# Mutating a minibinder against a Vagococcus DUF1694 protein

The target is a DUF1694 domain-containing protein from Vagococcus.

Target sequence: MKHNKDINNYIQKEFSGTNNFKQSEKNQYLGVLVERIYILIKKSDVNNKAYQTTIENIIANNPGGKIKINADLEMKSRLTFIKIAQKHNTPFTLVDNDTSLDSTTQVAAIYHFEQPTHQDKIDVSEFTM

Starting binder: NELNAEFNPGDPDDDELEIMHILALIDIAEARGAPQEQIERYYDQLERAFRRAARRARRRAAQ

Structure prediction before any mutation:
């Protein structure tokens, strides 16, 4: 049986070794390389209060990162993460992918660093609550 | 591929100060239970302010 890690490695292997692959990955993840992601939330989950709280607690307990917010979100959803960023003195960026190949990205917001984070899981929906 | 405005609370420019002001108005309105229509008017102001800030940031990066 193939593990989810094996499937992800296959996808990476098919496209690895080119700047186009890294740019395509960045476009899918709001301009962030996957290895730098600490935690993300999908658009389908963006209004889940338990997930919002999980992300806020992670930011509070792991300062020094940055937040990328999908500019295509409804303002109320964007404000949730803008307010978290302000409360925790965290830089944030609204990312507009108007010409990107991944303009239909499923990601709503990402907390990330400028170096690899070594997270086993990055989707907040996969965290045990 | 696209330059976007980063909000930096340690050294805000005039655009970021305007955005911070609108965010404070929204916080006050929500705390007072303002009608959703009024809150949505602030959302419109905020949207325009973010777009202005993003356009200016792109122009500075291109210089």
């Amino acid at each position: 049986m193939k593990h989810n890690k094996d499937i992800n490695n296959y996808i990476q292997k098919e496209f690895s070794g080119t700047n186009n692959f890294k740019q395509s990955e960045k476009n899918q993840y709001l301009g962030v390389l996957v290895e730098r992601i600490y935690i993300l939330i999908k658009k389908s989950d963006v209004n889940n209060k338990a997930y919002q709280t999980t992300i806020e607690n992670i930011i509070a307990n792991n300062p020094g990162g940055k937040i990328k917010i999908n500019a295509d979100l409804e303002m109320k959803s964007r404000l949730t993460f803008i307010k978290i960023a302000q409360k925790h003195n965290t830089p944030f960026t609204l990312v507009d992918n108007d010409t990107s190949l991944d303009s239909t990205t499923q990601v709503a917001a990402i907390y990330h660093f400028e170096q690899p984070t070594h997270q086993d899981k990055i989707d907040v929906s996969e965290f045990t609550m | 591929n696209e330059l976007n405005a980063e909000f930096n609370p340690g050294d805000p420019d005039d655009d970021e100060l305007e955005i911070m002001h609108i965010l404070a108005l929204i916080d006050i309105a929500e705390a007072r239970g303002a009608p959703q229509e009024q809150i949505e008017r602030y959302y419109d102001q905020l949207e325009r302010a973010f777009r202005r800030a993003a356009r200016r940031a792109r122009r500075r990066a291109a210089q």

Every structure and every effect on binding described here comes from computation, not experiment.

## Helix 2 and the binder's N-terminus

Round 1 makes R58N in the binder's second helix, where Arg58 has no lasting contact with the target. The mutation renders the binder about as sticky as before in the prediction. Asn58 also stays clear of the target, which probably explains the indifference. The starting design remains the current lead.

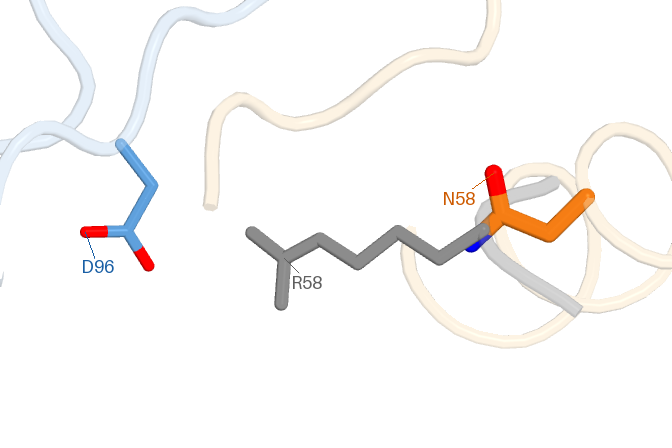
R58N near the target's Asp96, with the old side chain gray, the new one orange and target residues blue. Each close-up shows one of several predicted models, with close polar atoms joined by dashes; the text goes by what most predictions agree on, which may be fewer bonds.

Round 2 combines N1T, E47F and F50V. Asn1 grazes the target's Thr99 and Ser100, Glu47 lies against its Met75 and pairs with Arg78, and Phe50 rests on its Ile82, Phe92 and Leu94. The model expects binding to fall sharply and cannot place the binder reliably. Losing a salt bridge and shrinking a central hydrophobic side chain are both plausible causes, so the set is dropped without a single culprit.

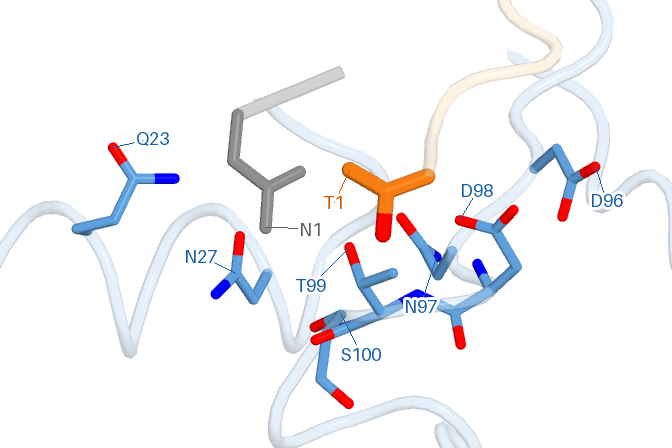
N1T overlaid on the earlier pose, near target residues including Asp96, Asp98, Thr99 and Ser100.

Round 3 tries N1H alone, replacing the same lightly touching asparagine. Predicted affinity turns out essentially unchanged. His1 finds no stable partner, suggesting that Asn1 contributes little, and the lead stays.

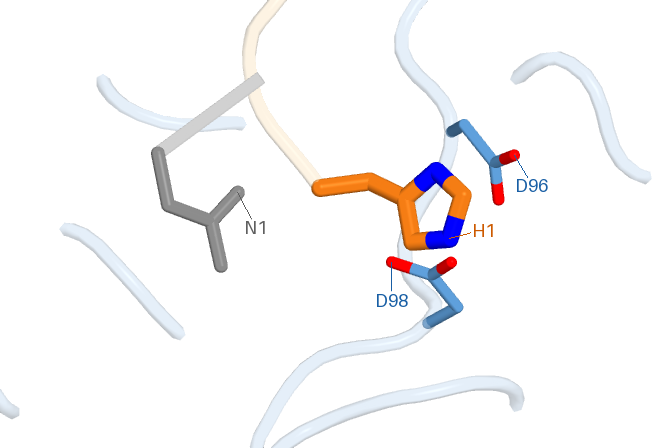
N1H near the target's Asp96 and Asp98, with the old binder overlaid on the new pose.

## The loop along the target's strand

Round 4 makes N4V, where Asn4 hydrogen-bonds to the backbone of the target's Asp96. Carrying it, the binder is expected to attach about as firmly. Val4 gives up that bond but leans on the target's Thr93, while the binder's Glu2 and Phe50 reach the target's Val95 and Met75, respectively. New packing may offset the lost bond. The mutation is not kept.

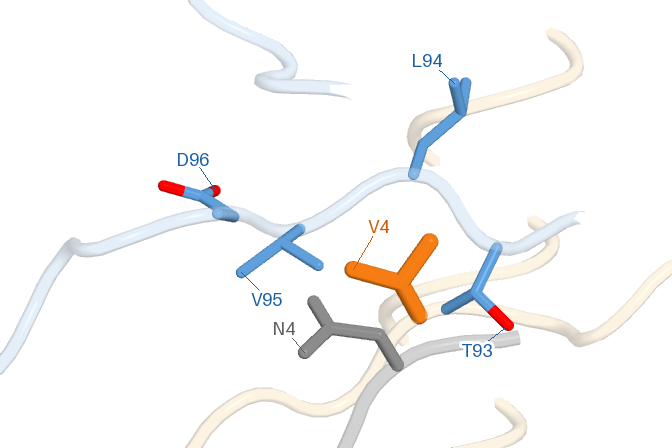
N4V beside the target's Thr93, Leu94, Val95 and Asp96.

Round 5 makes A5V, at an alanine that only brushes the target's Phe92, Thr93 and Leu94. Compared with the current lead, it is predicted to enhance affinity. Val5 brushes the same residues, so contacts do not explain the gain. Valine favors an extended backbone and may prepare the loop to lie along the target's strand. This variant becomes the lead.

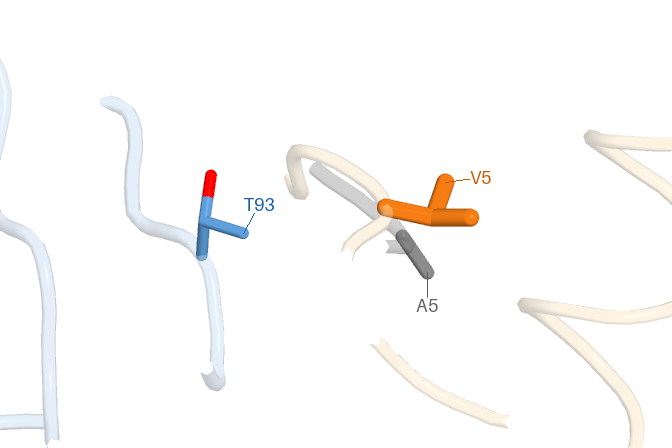
A5V beside the target's Thr93.

Round 6 makes E6P. Glu6 lies against the target's Lys66 and Pro91 and forms a salt bridge with that lysine. The mutation renders the binder less sticky in the model. Pro6 merely skims the target's Phe92 and Thr93. The binder's Pro9 loses its packing on the target's Gln86 and Phe92, and Phe50 trades Phe92 for Met75. The missing charge pair is a likely cost, and proline may also distort the loop. Glu6 stays.

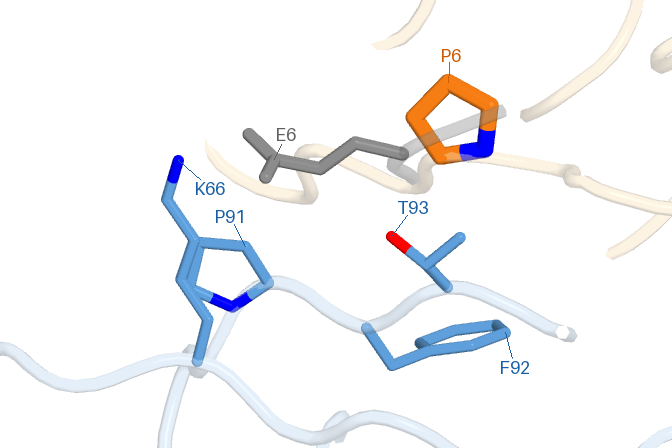
E6P with the target's Lys66, Pro91, Phe92 and Thr93.

## Helix 1 and the adjoining loop

Round 7 combines N1Q, M20K and L23T. In the lead, Asn1 grazes the target's Asp96, Met20 grazes its Gln86, and Leu23 sits on its Ile82. The model expects binding to rise greatly. The backbone of Gln1 now hydrogen-bonds to the target's Asp98, Lys20 lies against Gln86, and Thr23 meets Lys83, although the binder's Glu30 loses its salt bridge to Lys83. Polar side chains may suit this polar face of the target's helix, but no mutation can be credited separately. All three join A5V in the new lead.

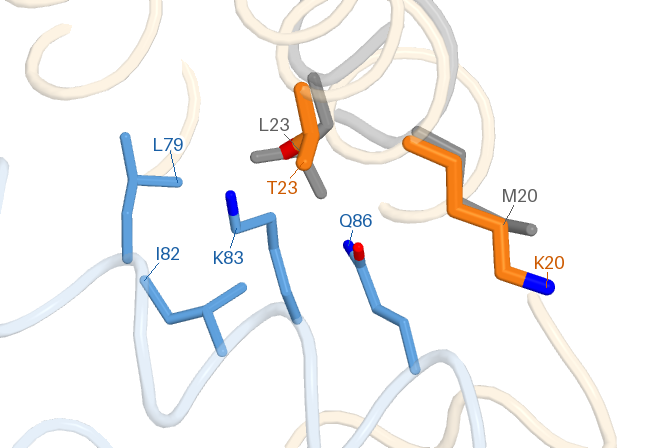
L23T and M20K facing the target's Leu79, Ile82, Lys83 and Gln86.

Round 8 brings E6L, G10T and I19Y. Glu6 pairs with the target's Lys66, while Gly10 and Ile19 scarcely reach its Asn89 and Gln86, respectively. Computed affinity turns out far lower. Leu6 retains only the target's Pro91, Thr10 meets Asn89, and Tyr19 covers Ile82, Gln86 and Phe92. The binder's Pro9 slips from Gln86 and Phe92 toward Asn89, and Thr23 leaves Lys83. The tyrosine may crowd out Pro9, adding to the loss of the salt bridge. The lead stands.

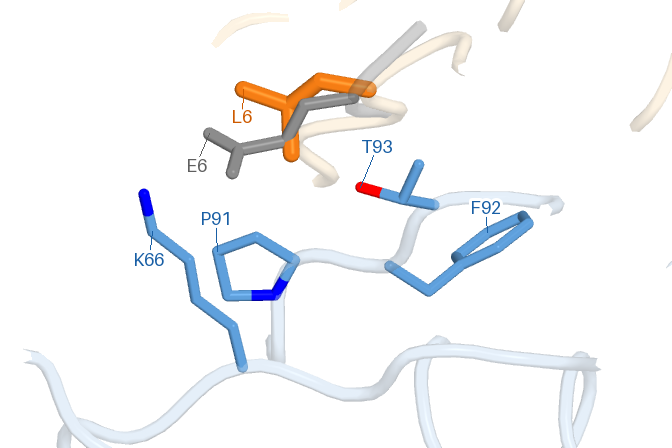
E6L with the target's Lys66, Pro91, Phe92 and Thr93.

Round 9 introduces N4D, F7R and N8D. Asn4 hydrogen-bonds to the backbone of the target's Leu94 and Asp96, Phe7 both packs against and pairs backbones with its Phe92, and Asn8 skims its Pro91. With these mutations, the binder is expected to attach far less firmly, and no dependable pose emerges. Arginine may be a poor substitute for the aromatic packing, and Asp4 could be repelled by the target's Asp96. None is kept.

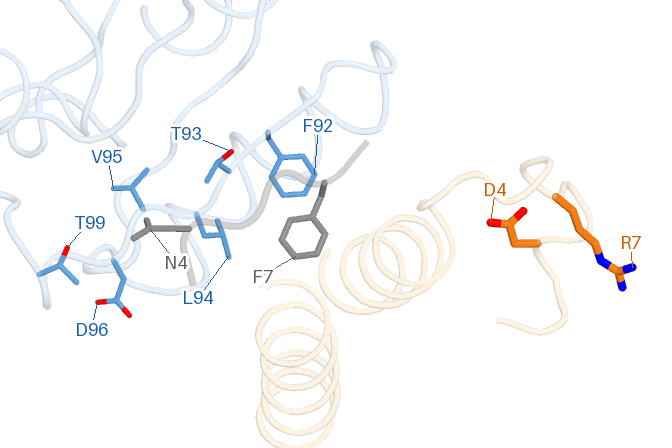
N4D and F7R overlaid on the earlier pose, along the target's Phe92 to Asp96 and Thr99.

Round 10 combines Q1K, E2V and R51Y. Gln1 bonds through its backbone to the target's Asp98, Glu2 brushes its Asp96 and Asp98, and Arg51 brushes Asp96. Against the current lead, the set is predicted to reduce affinity greatly. Lys1 gains a salt bridge with the target's Asp98 and touches Thr99, but Val2 and Tyr51 find no partner, and the binder's Leu46 leaves the target's Leu79. A charge pair at a flexible terminus may be worth little, though the contacts do not fully explain so large a drop. The lead is retained.

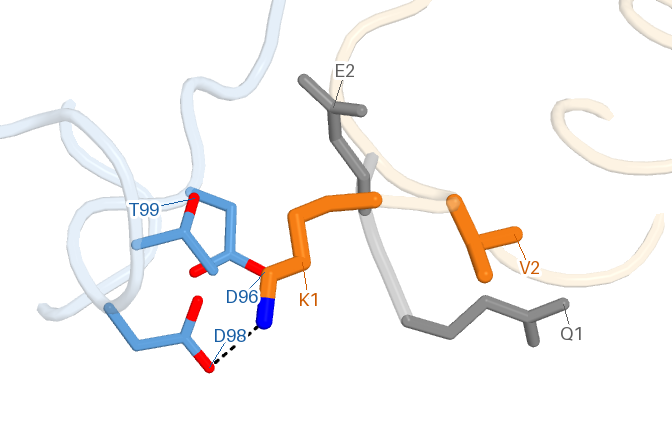
Q1K and E2V near the target's Asp96, Asp98 and Thr99.

## Helix 2 and the hydrophobic patch

Round 11 makes L3N, L46H and F50W. Leu3 rests on the target's Leu94, Leu46 on its Met75 and Leu79, and Phe50 on its Ile82, Phe92 and Leu94. These mutations render the binder far less sticky in the prediction. Asn3 loses contact, His46 sets a polar ring against the same nonpolar residues, and Trp50 shifts to the target's Ala71, Leu94 and Asp96. Together they probably spoil the hydrophobic fit, and the set is discarded.

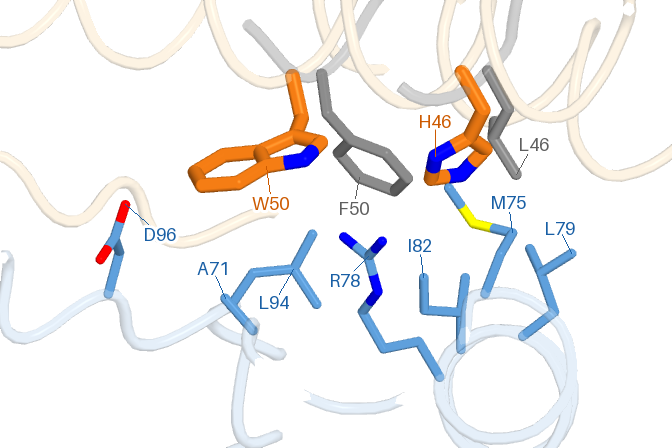
F50W and L46H among target residues including Ala71, Met75, Leu79, Ile82, Leu94 and Asp96.

Round 12 tries E6D, L46F and E47Q. Glu6 and Glu47 form salt bridges with the target's Lys66 and Arg78, respectively, and Leu46 lies on its Met75 and Leu79. The model expects binding to fall steeply. Asp6, apparently too short for Lys66, hydrogen-bonds to the target's Thr93, and Gln47 keeps only a hydrogen bond to Arg78. Phe46 extends to the target's Ile82, which the binder's Phe50 loses. Conservative-looking swaps thus cost both salt bridges and may crowd the core. The lead is unchanged.

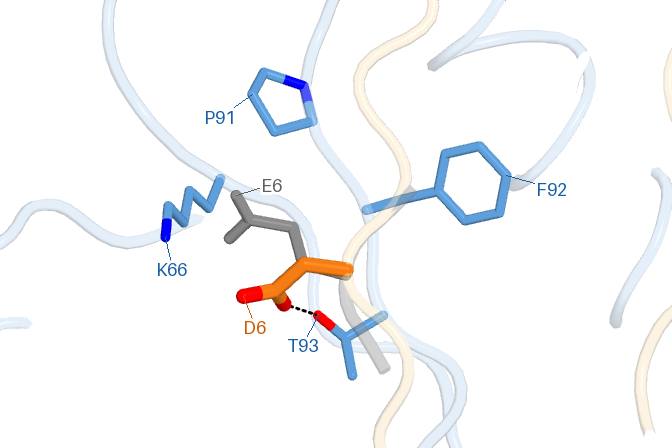
E6D with the target's Lys66, Pro91, Phe92 and Thr93.

Round 13 makes Y43E alone. Tyr43 spreads across the target's Met75, Lys76 and Leu79. Predicted affinity turns out much lower. Glu43 holds only Met75, and the binder's distant Gln1 and Leu3 lose their contacts too. This surface seems to need a broad ring more than a negative charge, despite the nearby lysine. Tyr43 stays.

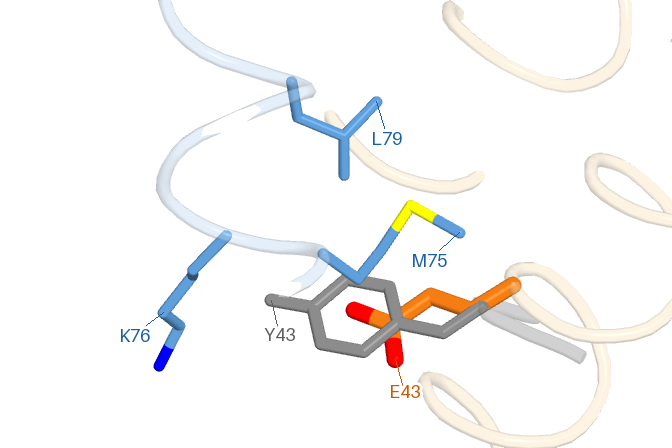
Y43E against the target's Met75, Lys76 and Leu79.

Round 14 combines D14G, K20R and Y43E. Asp14 has no lasting target contact, Lys20 lies against the target's Gln86, and Tyr43 covers the surface just described. Carrying these, the binder is expected to attach much less firmly. Gly14 remains out of contact, Arg20 only grazes the target's Gln86, and Glu43 again keeps just Met75. Y43E could account for the drop alone, so little is learned about its companions. None is adopted.

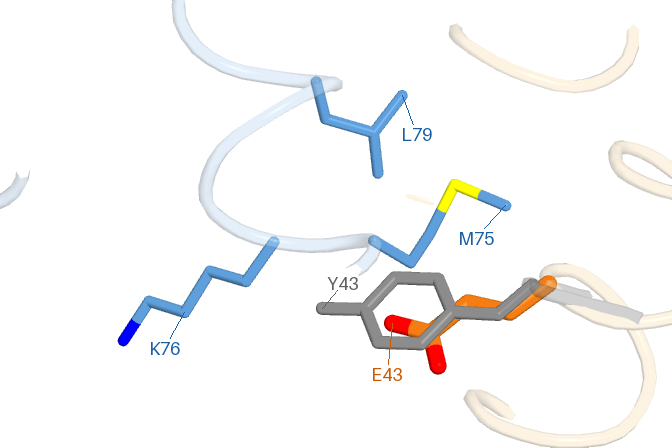
Y43E with the target's Met75, Lys76 and Leu79.

Round 15 makes E30A, E47A and F50L. Glu30 now scarcely reaches the target's Lys83, Glu47 pairs with its Arg78, and Phe50 spans its Ile82, Phe92 and Leu94. Relative to the lead, the set is predicted to reduce affinity sharply, with no trustworthy pose. As in round 2, the charge at 47 and the ring at 50 disappear together, so either could be responsible. The lead holds.

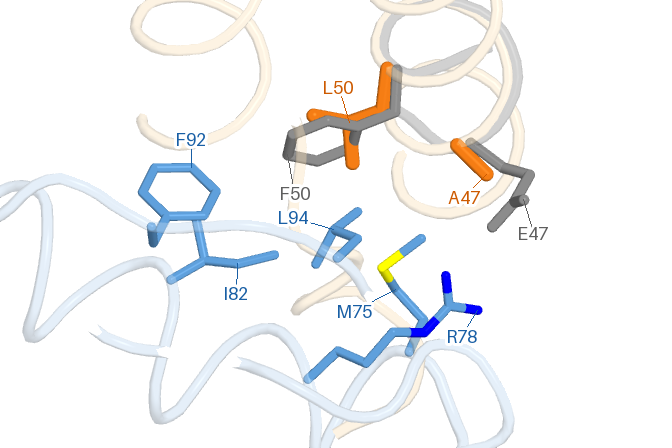
F50L and E47A overlaid on the earlier pose, with the target's Met75, Arg78, Ile82, Phe92 and Leu94.

## The loop around the target's Phe92

Round 16 combines E6I, F7E and P9L. Glu6 engages the target's Lys66 and Pro91, Phe7 its Phe92, and Pro9 its Gln86, Thr90 and Phe92. The mutations render the binder far less sticky in the model. None of the new residues keeps a stable contact, and the binder shifts, bringing its Glu16 to the target's Phe92 and its Ile19 to Ile82. Gln1, Leu3 and Asn4 lose contacts as well, suggesting that the mutated stretch anchors the whole loop. The set is dropped.

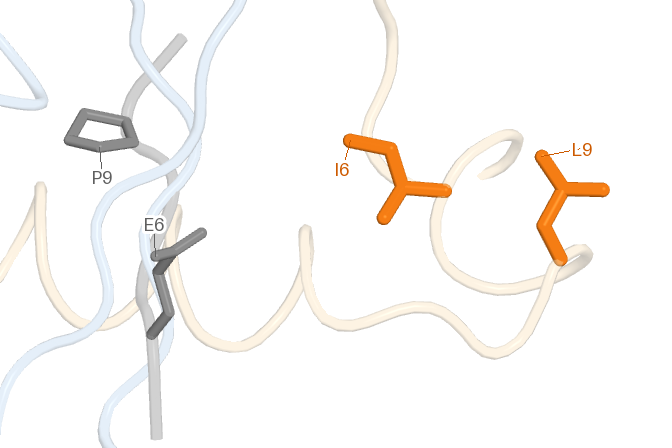
P9L and E6I, with the old binder overlaid on the new pose.

## What this target wants from a binder

The best design is the round 7 lead, carrying N1Q, A5V, M20K and L23T. It is predicted to bind far better than the start, with a confidently modelled interface.

Final binder: QELNVEFNPGDPDDDELEIKHITALIDIAEARGAPQEQIERYYDQLERAFRRAARRARRRAAQ

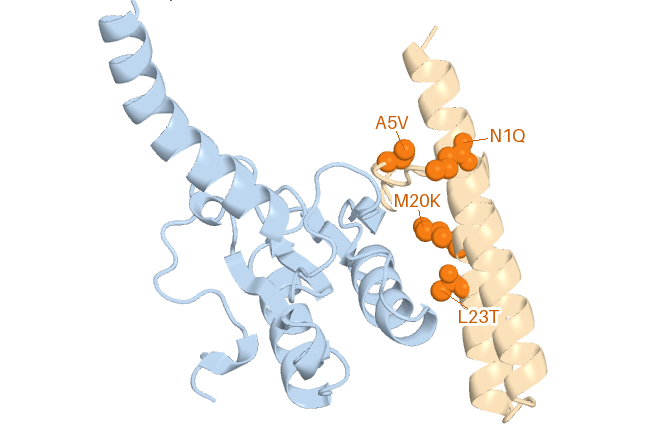
The final complex, with the target pale blue, the binder pale orange and side chains that differ from the start as orange spheres.

The predictions favor a binder loop that pairs with the target's strand through the backbones of Asn4 and Phe7, with valine at 5 and nonpolar packing from Leu3, Phe7 and Pro9. Position 6 appears to need glutamate's charge and reach toward the target's Lys66.

On the helices, they favor the binder's Ile26, Tyr43, Leu46 and Phe50 covering the target's Met75, Leu79, Ile82, Phe92 and Leu94. At the rim, the binder's acidic Asp27 and Glu47 meet the target's Lys83 and Arg78, and Lys20 and Thr23 are favored as a group with Gln1.

The clearest things to avoid are glutamate at 43 and proline at 6, each predicted to weaken binding alone. Resizing Phe50, neutralizing Glu47 and putting a charge at 7 also look unfavorable, though that evidence comes only from combined mutations.